Minibinder designs against Segatella copri TonB

The target was the energy transducer TonB from Segatella copri, possibly a single domain of it.

Target sequence: LEKKCKYPIEFQKNNLEAYVAIEYKTDQQGYIVKKRVVICDNKKFKKITMEIFNQVKTLKIATTEKIDTIYFQYKIQGSPTLIHSKVDVKIIGYGYNNKSILMK

Starting binder sequence: MDFPFDDSDGYILILLAQDKNGRIRILQEPSPSGDFERLFDFALRRGFKILAEMIIDADGNIISAVEFSRQ

A model of the two together, with the target as the first chain:
Amino acid sequence: LEKKCKYPIEFQKNNLEAYVAIEYKTDQQGYIVKKRVVICDNKKFKKITMEIFNQVKTLKIATTEKIDTIYFQYKIQGSPTLIHSKVDVKIIGYGYNNKSILMK
Amino acid sequence: MDFPFDDSDGYILILLAQDKNGRIRILQEPSPSGDFERLFDFALRRGFKILAEMIIDADGNIISAVEFSRQ
């Protein structure tokens, strides 16, 4: 299947931003056995963020059982939105702002 | 009039990775779809830690970038 830009262009064009956290649990062999979205301030980003998590975490993680949370933030470059203090994956959209940067 | 060239829809993918020795590697390739699968697979097979990615359209505009603070 085709893979796409992690920050959908339609979302960038509409200046949509989000902060999403996924909690996951690994078994004693380090495989993910549970995962869920525990923070999401913009519902449009819930599904795509889980898809990104699955791509990043397809590899065996750690040799011990653990529960952990990974934090994603989607930010439009140049927007007034501040970067949260806990961000593991920062996803910056430039598509909306490219015209400003490329002012002939 | 010439027909528009759809190859202008292509992308340039840039992957910033760290190899096993701690050295920074920049992996780059053109992509019709913007799919990082081939670059990710290349890096992961070599044990590289992926630090960042960037996708640039055919006109040279940055579409998005992703920074990974941990793996």

All structures and outcomes here were predicted by computer, and none was tested experimentally.

The first design made the change I62W in the starting binder and gave a large predicted loss. Binder I62, in a loop just before the fourth strand, had rested against target Y94 and made a backbone hydrogen bond to target N98. With tryptophan there, the binder could not be placed reliably on the target. The broad, rigid indole may not have fitted the space that suited isoleucine. The starting binder remained the parent.

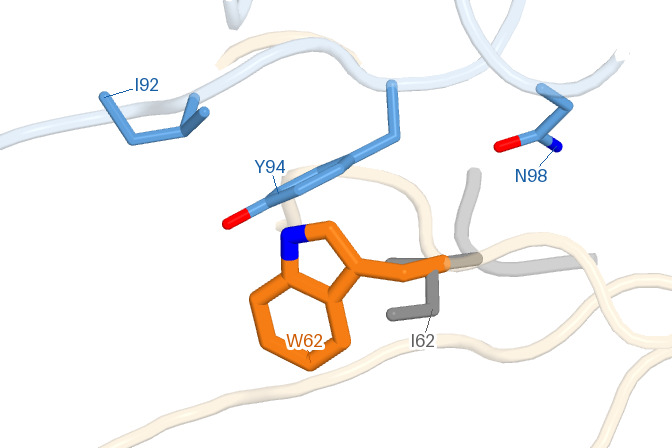
I62W laid onto the parent's pose near target I92, Y94 and N98, with the old side chain in gray, the new one in orange and target residues in blue. Each close-up shows one of several predicted models, with close polar atoms joined by dashes; the text follows the consensus of the predictions, so the two can differ.

F40Y produced a predicted gain and became the parent. This position lies in the binder's first helix, where phenylalanine had only grazed target K6, and tyrosine did the same. The added hydroxyl offered a possible hydrogen-bonding partner near a lysine, but no such bond appeared in this model, so the contacts did not explain the gain.

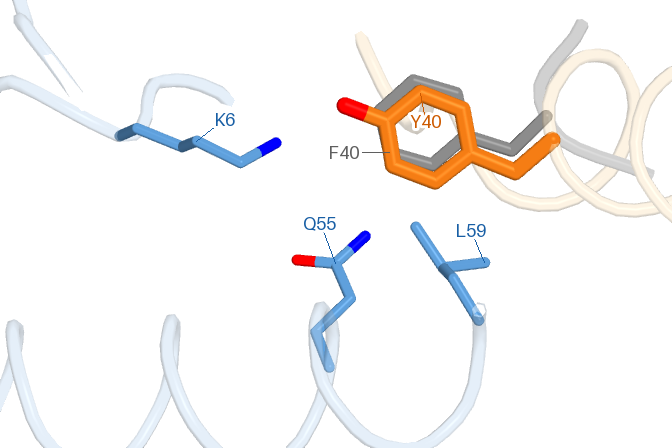
F40Y with target K6, Q55 and L59.

A65K left the prediction essentially level and was not kept. Binder position 65, in the fourth strand, held its backbone hydrogen bond with target I92, and the long lysine side chain also leaned on that residue. Binder I55 and I63 picked up contact with target L1, while I63 lost its hydrogen bond to target Q12 and its contact with target Y96. The backbone pairing evidently had room for a longer side chain but drew no net benefit from it.

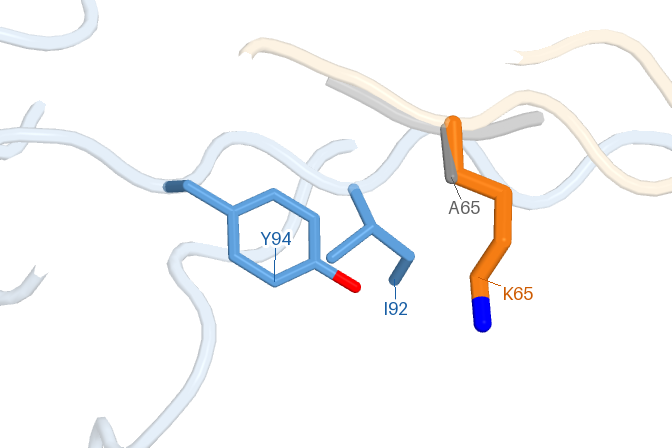
A65K beside target I92 and Y94.

With A65M+F68E, the predicted loss was large, and no trustworthy complex emerged. Both positions are in the binder's fourth strand, where A65 had paired with the backbone of target I92 and F68 had lain against target V89. Since position 65 had just accepted lysine, the likelier cause was replacing an aromatic ring with a carboxylate next to a hydrophobic valine, although the two changes were not separated. The parent was retained.

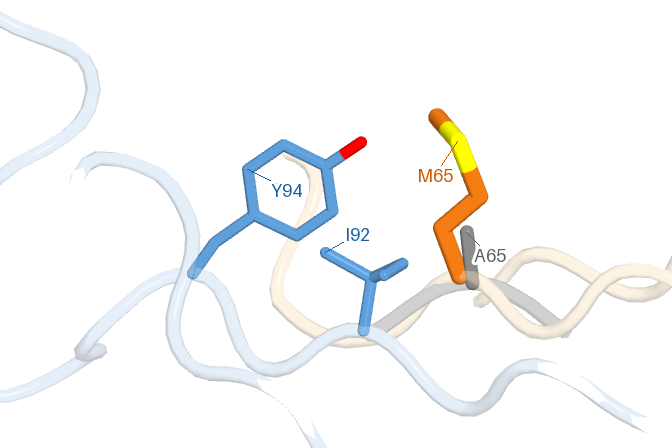
A65M laid onto the parent's pose, with target I92 and Y94.

E53A also brought a large predicted loss and was dropped. Binder E53, in the third strand, had lain along target K6 and formed a salt bridge with it. Alanine offers neither the reach nor the negative charge, and the binder's position became uncertain. As a single change, this pointed to the glutamate as an important part of the interface.

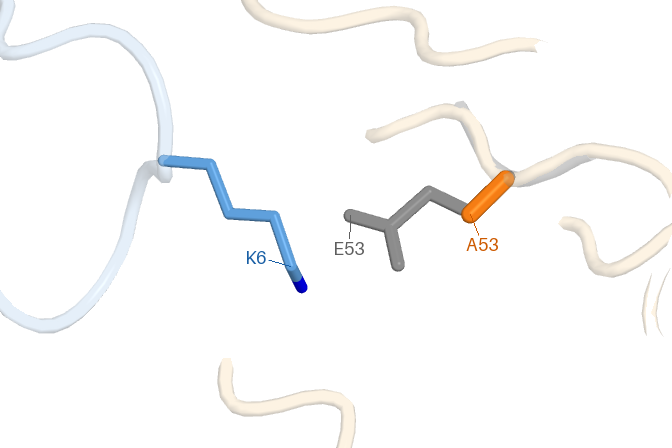
E53A laid onto the parent's pose, next to target K6.

The change E67D resulted in a predicted loss, so the parent stood. Binder E67, in the fourth strand, had engaged target K90 through a backbone hydrogen bond, side-chain packing and a salt bridge. Aspartate kept only the backbone bond. The binder also shifted, bringing its Y40 and I50 against target Q55 and L59, while its S69 lost packing with target D88 and its R70 let go of target D68 and T69. The charge was unchanged, which suggested that glutamate's extra methylene was needed to reach the lysine.

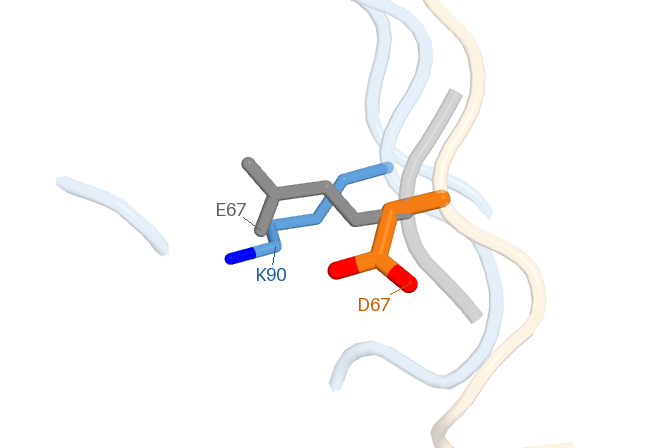
E67D beside target K90.

E53K+R70Q was set aside after a large predicted loss. The first change put a positive charge where the binder had formed a salt bridge with target K6. The second removed the charge of binder R70, in the terminal loop, which had formed salt bridges with target D68 and D88 and a hydrogen bond to the backbone of target T69. No dependable binding arrangement was found. Repulsion from K6 was plausible, but either change could have contributed.

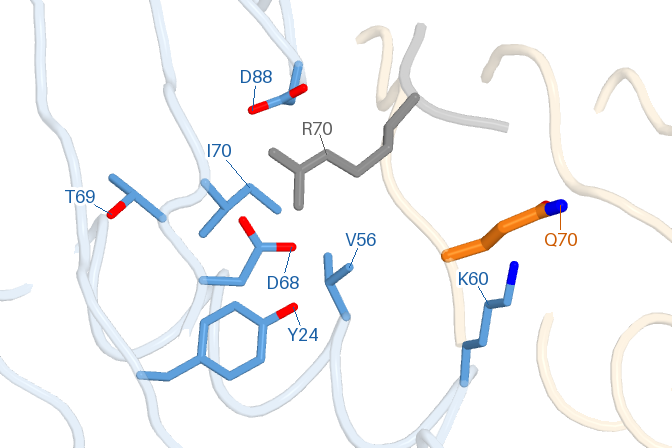
R70Q laid onto the parent's pose, with target residues including D68, T69 and D88.

For E53D+R70T, the outcome was a large predicted loss, and neither change was kept. Binder D53 preserved the salt bridge to target K6 but no longer lay along its side chain, and binder T70 had no lasting contact with the target. Elsewhere, binder F68 reached target V56, while binder I63 and E67 lost packing with target Y96 and K90. Keeping an acid at 53 was therefore not enough in this pair, though the cost could not be divided between the shorter acid and the missing arginine.

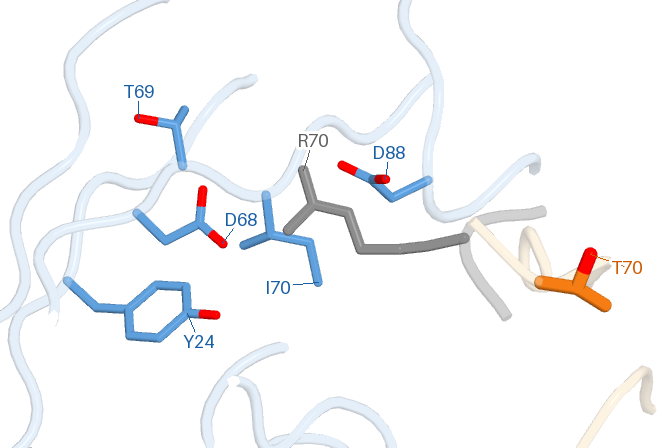
R70T with target residues including D68, T69 and D88.

A large predicted loss followed I62Q+S64H, leaving the parent in place. Binder I62 had sat against target Y94, and binder S64, in the fourth strand, had lightly brushed target C5, Y7, Q12, I92 and Y94. The new design could not be positioned with confidence. Glutamine may have been too polar a partner for the tyrosine ring, or histidine too bulky for the enclosed site at 64, and the pair did not distinguish these possibilities.

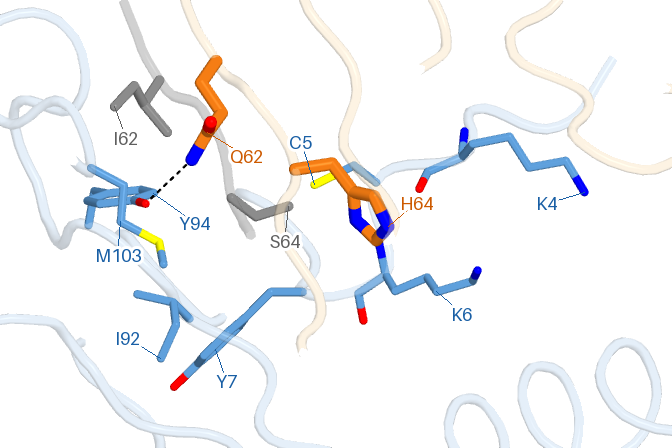
I62Q+S64H with target residues including C5, Y7, I92 and Y94.

S33D+S64V gave a predicted gain, and both changes were carried forward. In a binder loop, S33 had only skimmed target K4, whereas D33 settled against it, placing an acid near the lysine. Binder V64 turned the serine's faint contacts into packing with target C5 and Y7, as might be expected of a small hydrophobic side chain there. Binder Y40 now formed a hydrogen bond to target K6 and touched target Q55, and binder I55 met target L1, although binder I63 lost its bond to target Q12. This design alone could not assign the gain to either change.

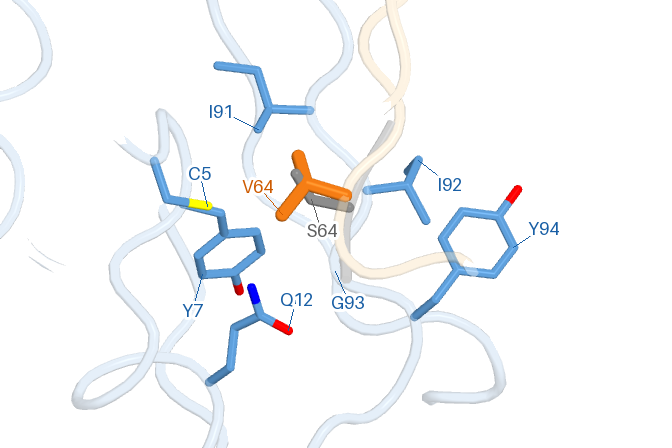
S64V among target residues including C5, Y7 and I92.

F68L led to a large predicted loss and was discarded. In the parent, binder F68 lay against target V56 and V89. Leucine lost both and made only a glancing contact with target D88, and binder Y40 came away from target Q55. Because leucine is also hydrophobic, the site appeared to need the size or flat shape of the ring as well.

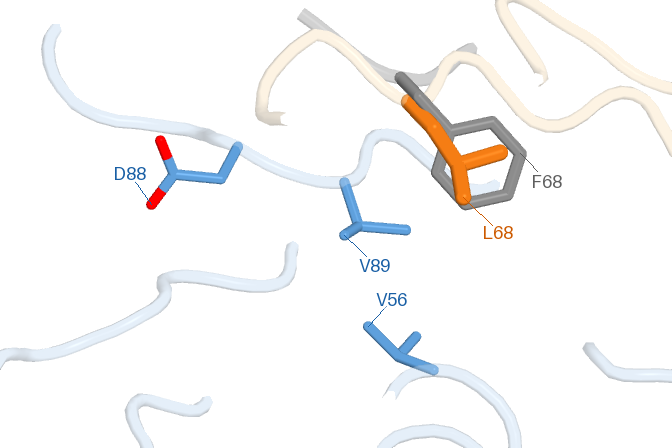
F68L with target V56, D88 and V89.

M1Q yielded a predicted gain and became the new parent. Neither methionine nor glutamine at the binder's N-terminus made a persistent contact with the target. Binder I63 recovered its backbone hydrogen bond to target Q12, and binder V64 lost contact with target Y7. These indirect differences gave no clear explanation for the gain.

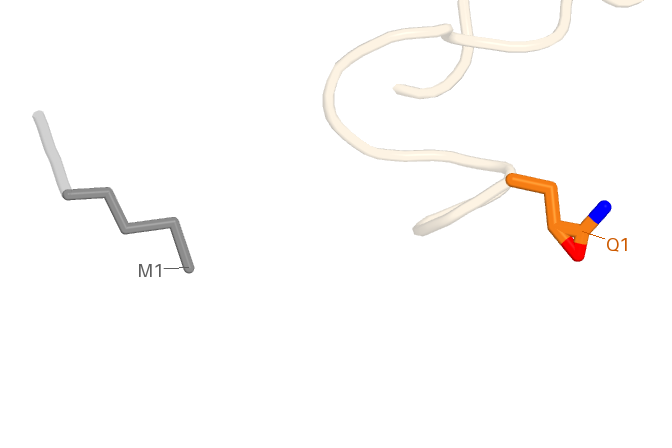
M1Q with the old binder laid onto the new pose and no target residue close enough to be drawn.

The pair F68Y+S69F came out as a predicted loss and was not adopted. Binder Y68 still lay against target V89. In the following loop, binder F69 kept the backbone bond with target D88 and added packing with target D88 and K90, but lost the serine's hydrogen bond to the backbone of target V87. Binder E67 stopped packing with K90, and binder Y40 left target Q55. The new ring at 69 may have competed with E67 for the lysine, though the hydroxyl at 68 could also have been costly.

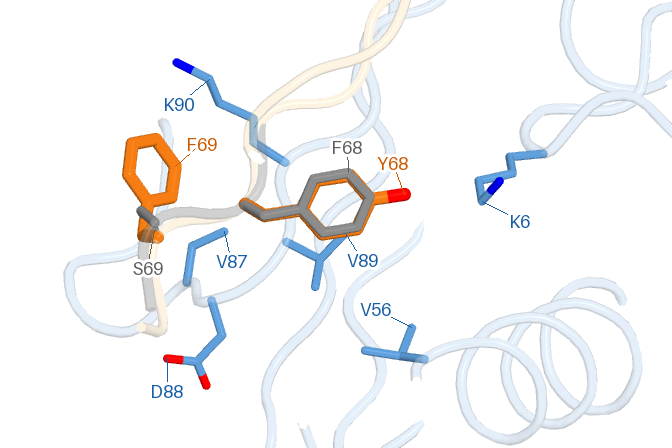
F68Y+S69F with target residues including V87, D88, V89 and K90.

V64A registered a predicted loss, so valine stayed. Binder V64 had fitted against target C5, while alanine only brushed C5 and the surrounding residues, much as the original serine had. Binder I55 and I63 also lost contact with target L1. This isolated a contribution from the valine, probably from filling space that the smaller side chains left open.

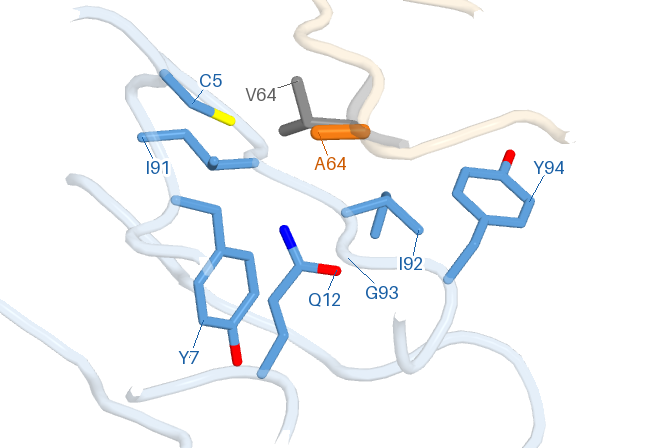
V64A among target residues including C5, Y7 and I92.

With D33K there was a predicted loss, and the parent was unchanged. Binder D33 had rested against target K4, but lysine came only into marginal contact with target L1 and K4. A positive charge probably made a poor neighbor for K4. The result favored aspartate over lysine without showing how much aspartate had added over serine.

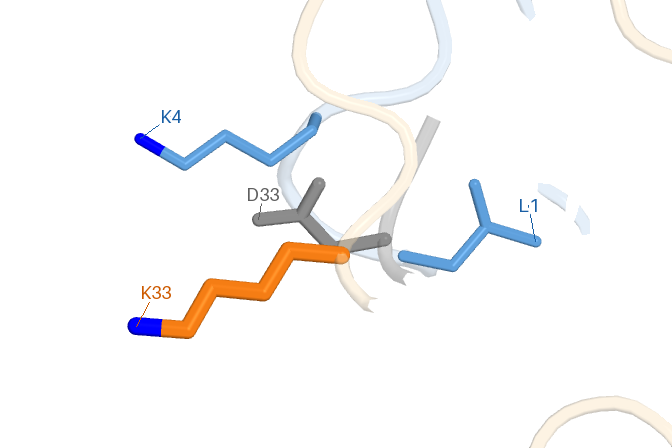
D33K near target L1 and K4.

A65V made no appreciable difference to the prediction and was not carried forward. Like alanine, valine at binder position 65 kept the backbone bond with target I92 and the contact with target Y94, while binder I63 lost its bond to target Q12. Together with the earlier lysine, this suggested that the position mattered mainly through its backbone.

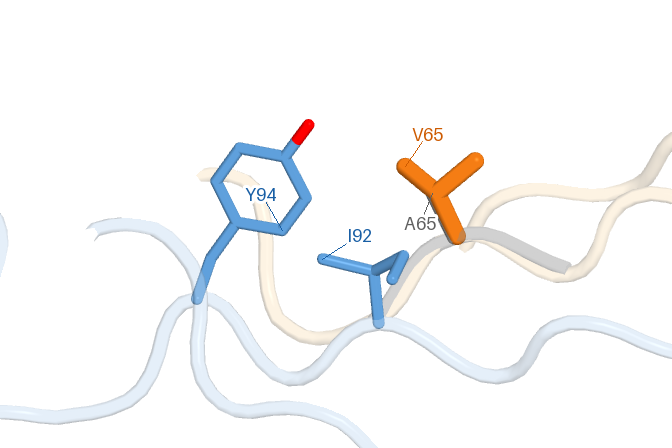
A65V beside target I92 and Y94.

Y40K caused a large predicted loss and was rejected. Binder Y40 had formed a hydrogen bond to target K6 and lain against target Q55. Lysine kept neither interaction and placed its positive charge close to that of K6, and binder D33 lost its packing with target K4. Repulsion probably added to the cost of losing the tyrosine.

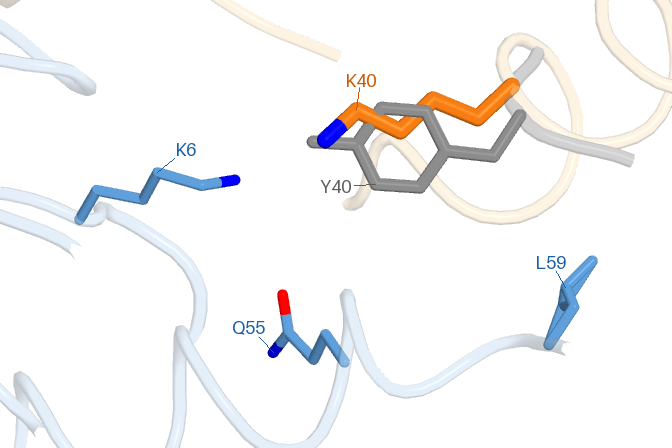
Y40K with target K6, Q55 and L59.

Y40F, which restored the starting residue, showed a large predicted loss, and tyrosine was retained. Without the hydroxyl, the binder's ring made no hydrogen bond and only grazed target K6 and Q55. Binder D33 again came away from target K4. Since phenylalanine adds no charge, repulsion could not account for this result, and the hydroxyl itself appeared to matter.

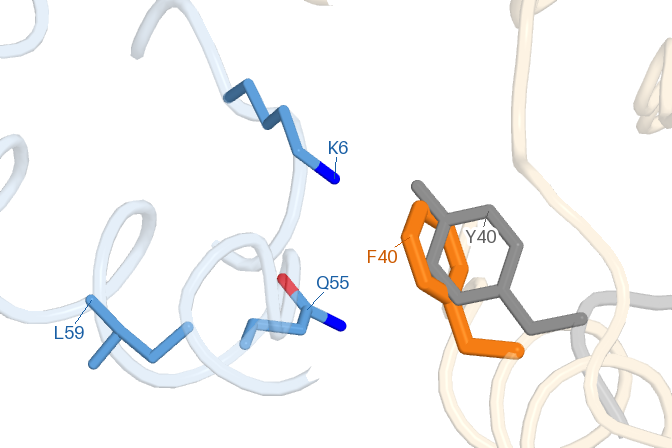
Y40F with target K6, Q55 and L59.

Q71F gave neither a predicted gain nor a loss to speak of, and was not kept. Glutamine at the binder's C-terminus had no consistent target contact, and phenylalanine only skimmed target D88. The ring apparently found no hydrophobic surface to settle on.

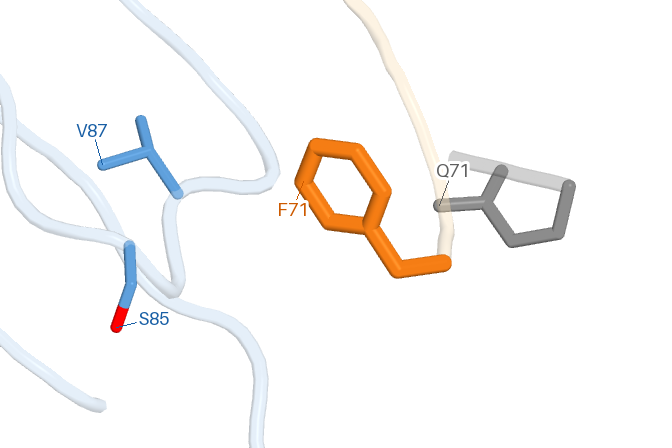
Q71F with the old binder laid onto the new pose, near target S85 and V87.

The best design overall carried M1Q+S33D+F40Y+S64V. It showed a large predicted gain over the starting binder, and its interface was modelled with confidence.

Final binder sequence: QDFPFDDSDGYILILLAQDKNGRIRILQEPSPDGDFERLYDFALRRGFKILAEMIIDADGNIIVAVEFSRQ

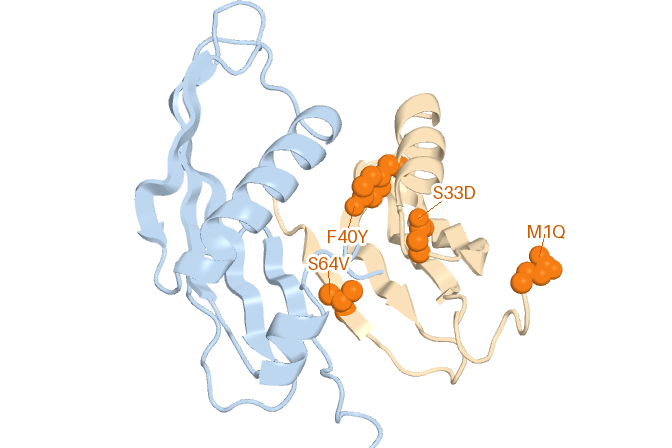
The whole final complex, with the target in pale blue, the binder in pale orange and the side chains that differ from the start as orange spheres.

The predictions favored a binder that paired its backbone with the target's, through binder I63, A65, E67 and S69 opposite target Y94, I92, K90 and D88. Along this stretch they favored hydrophobic side chains of the right size: isoleucine at 62 against target Y94, valine at 64 against target C5 and phenylalanine at 68 against target V89. Tryptophan at 62, alanine at 64 and leucine at 68 each brought a predicted loss, while position 65 tolerated lysine and valine.

The target's lysines favored acidic or hydrogen-bonding partners: binder E53 and Y40 for K6, binder E67 for K90 and binder D33 for K4. In the final model, binder D35 and D59 also formed salt bridges with target K4 and K99, though neither was varied. The predictions argued against placing positive charge beside K4 or K6, removing the acid at 53, shortening the one at 67, or taking the hydroxyl from Y40.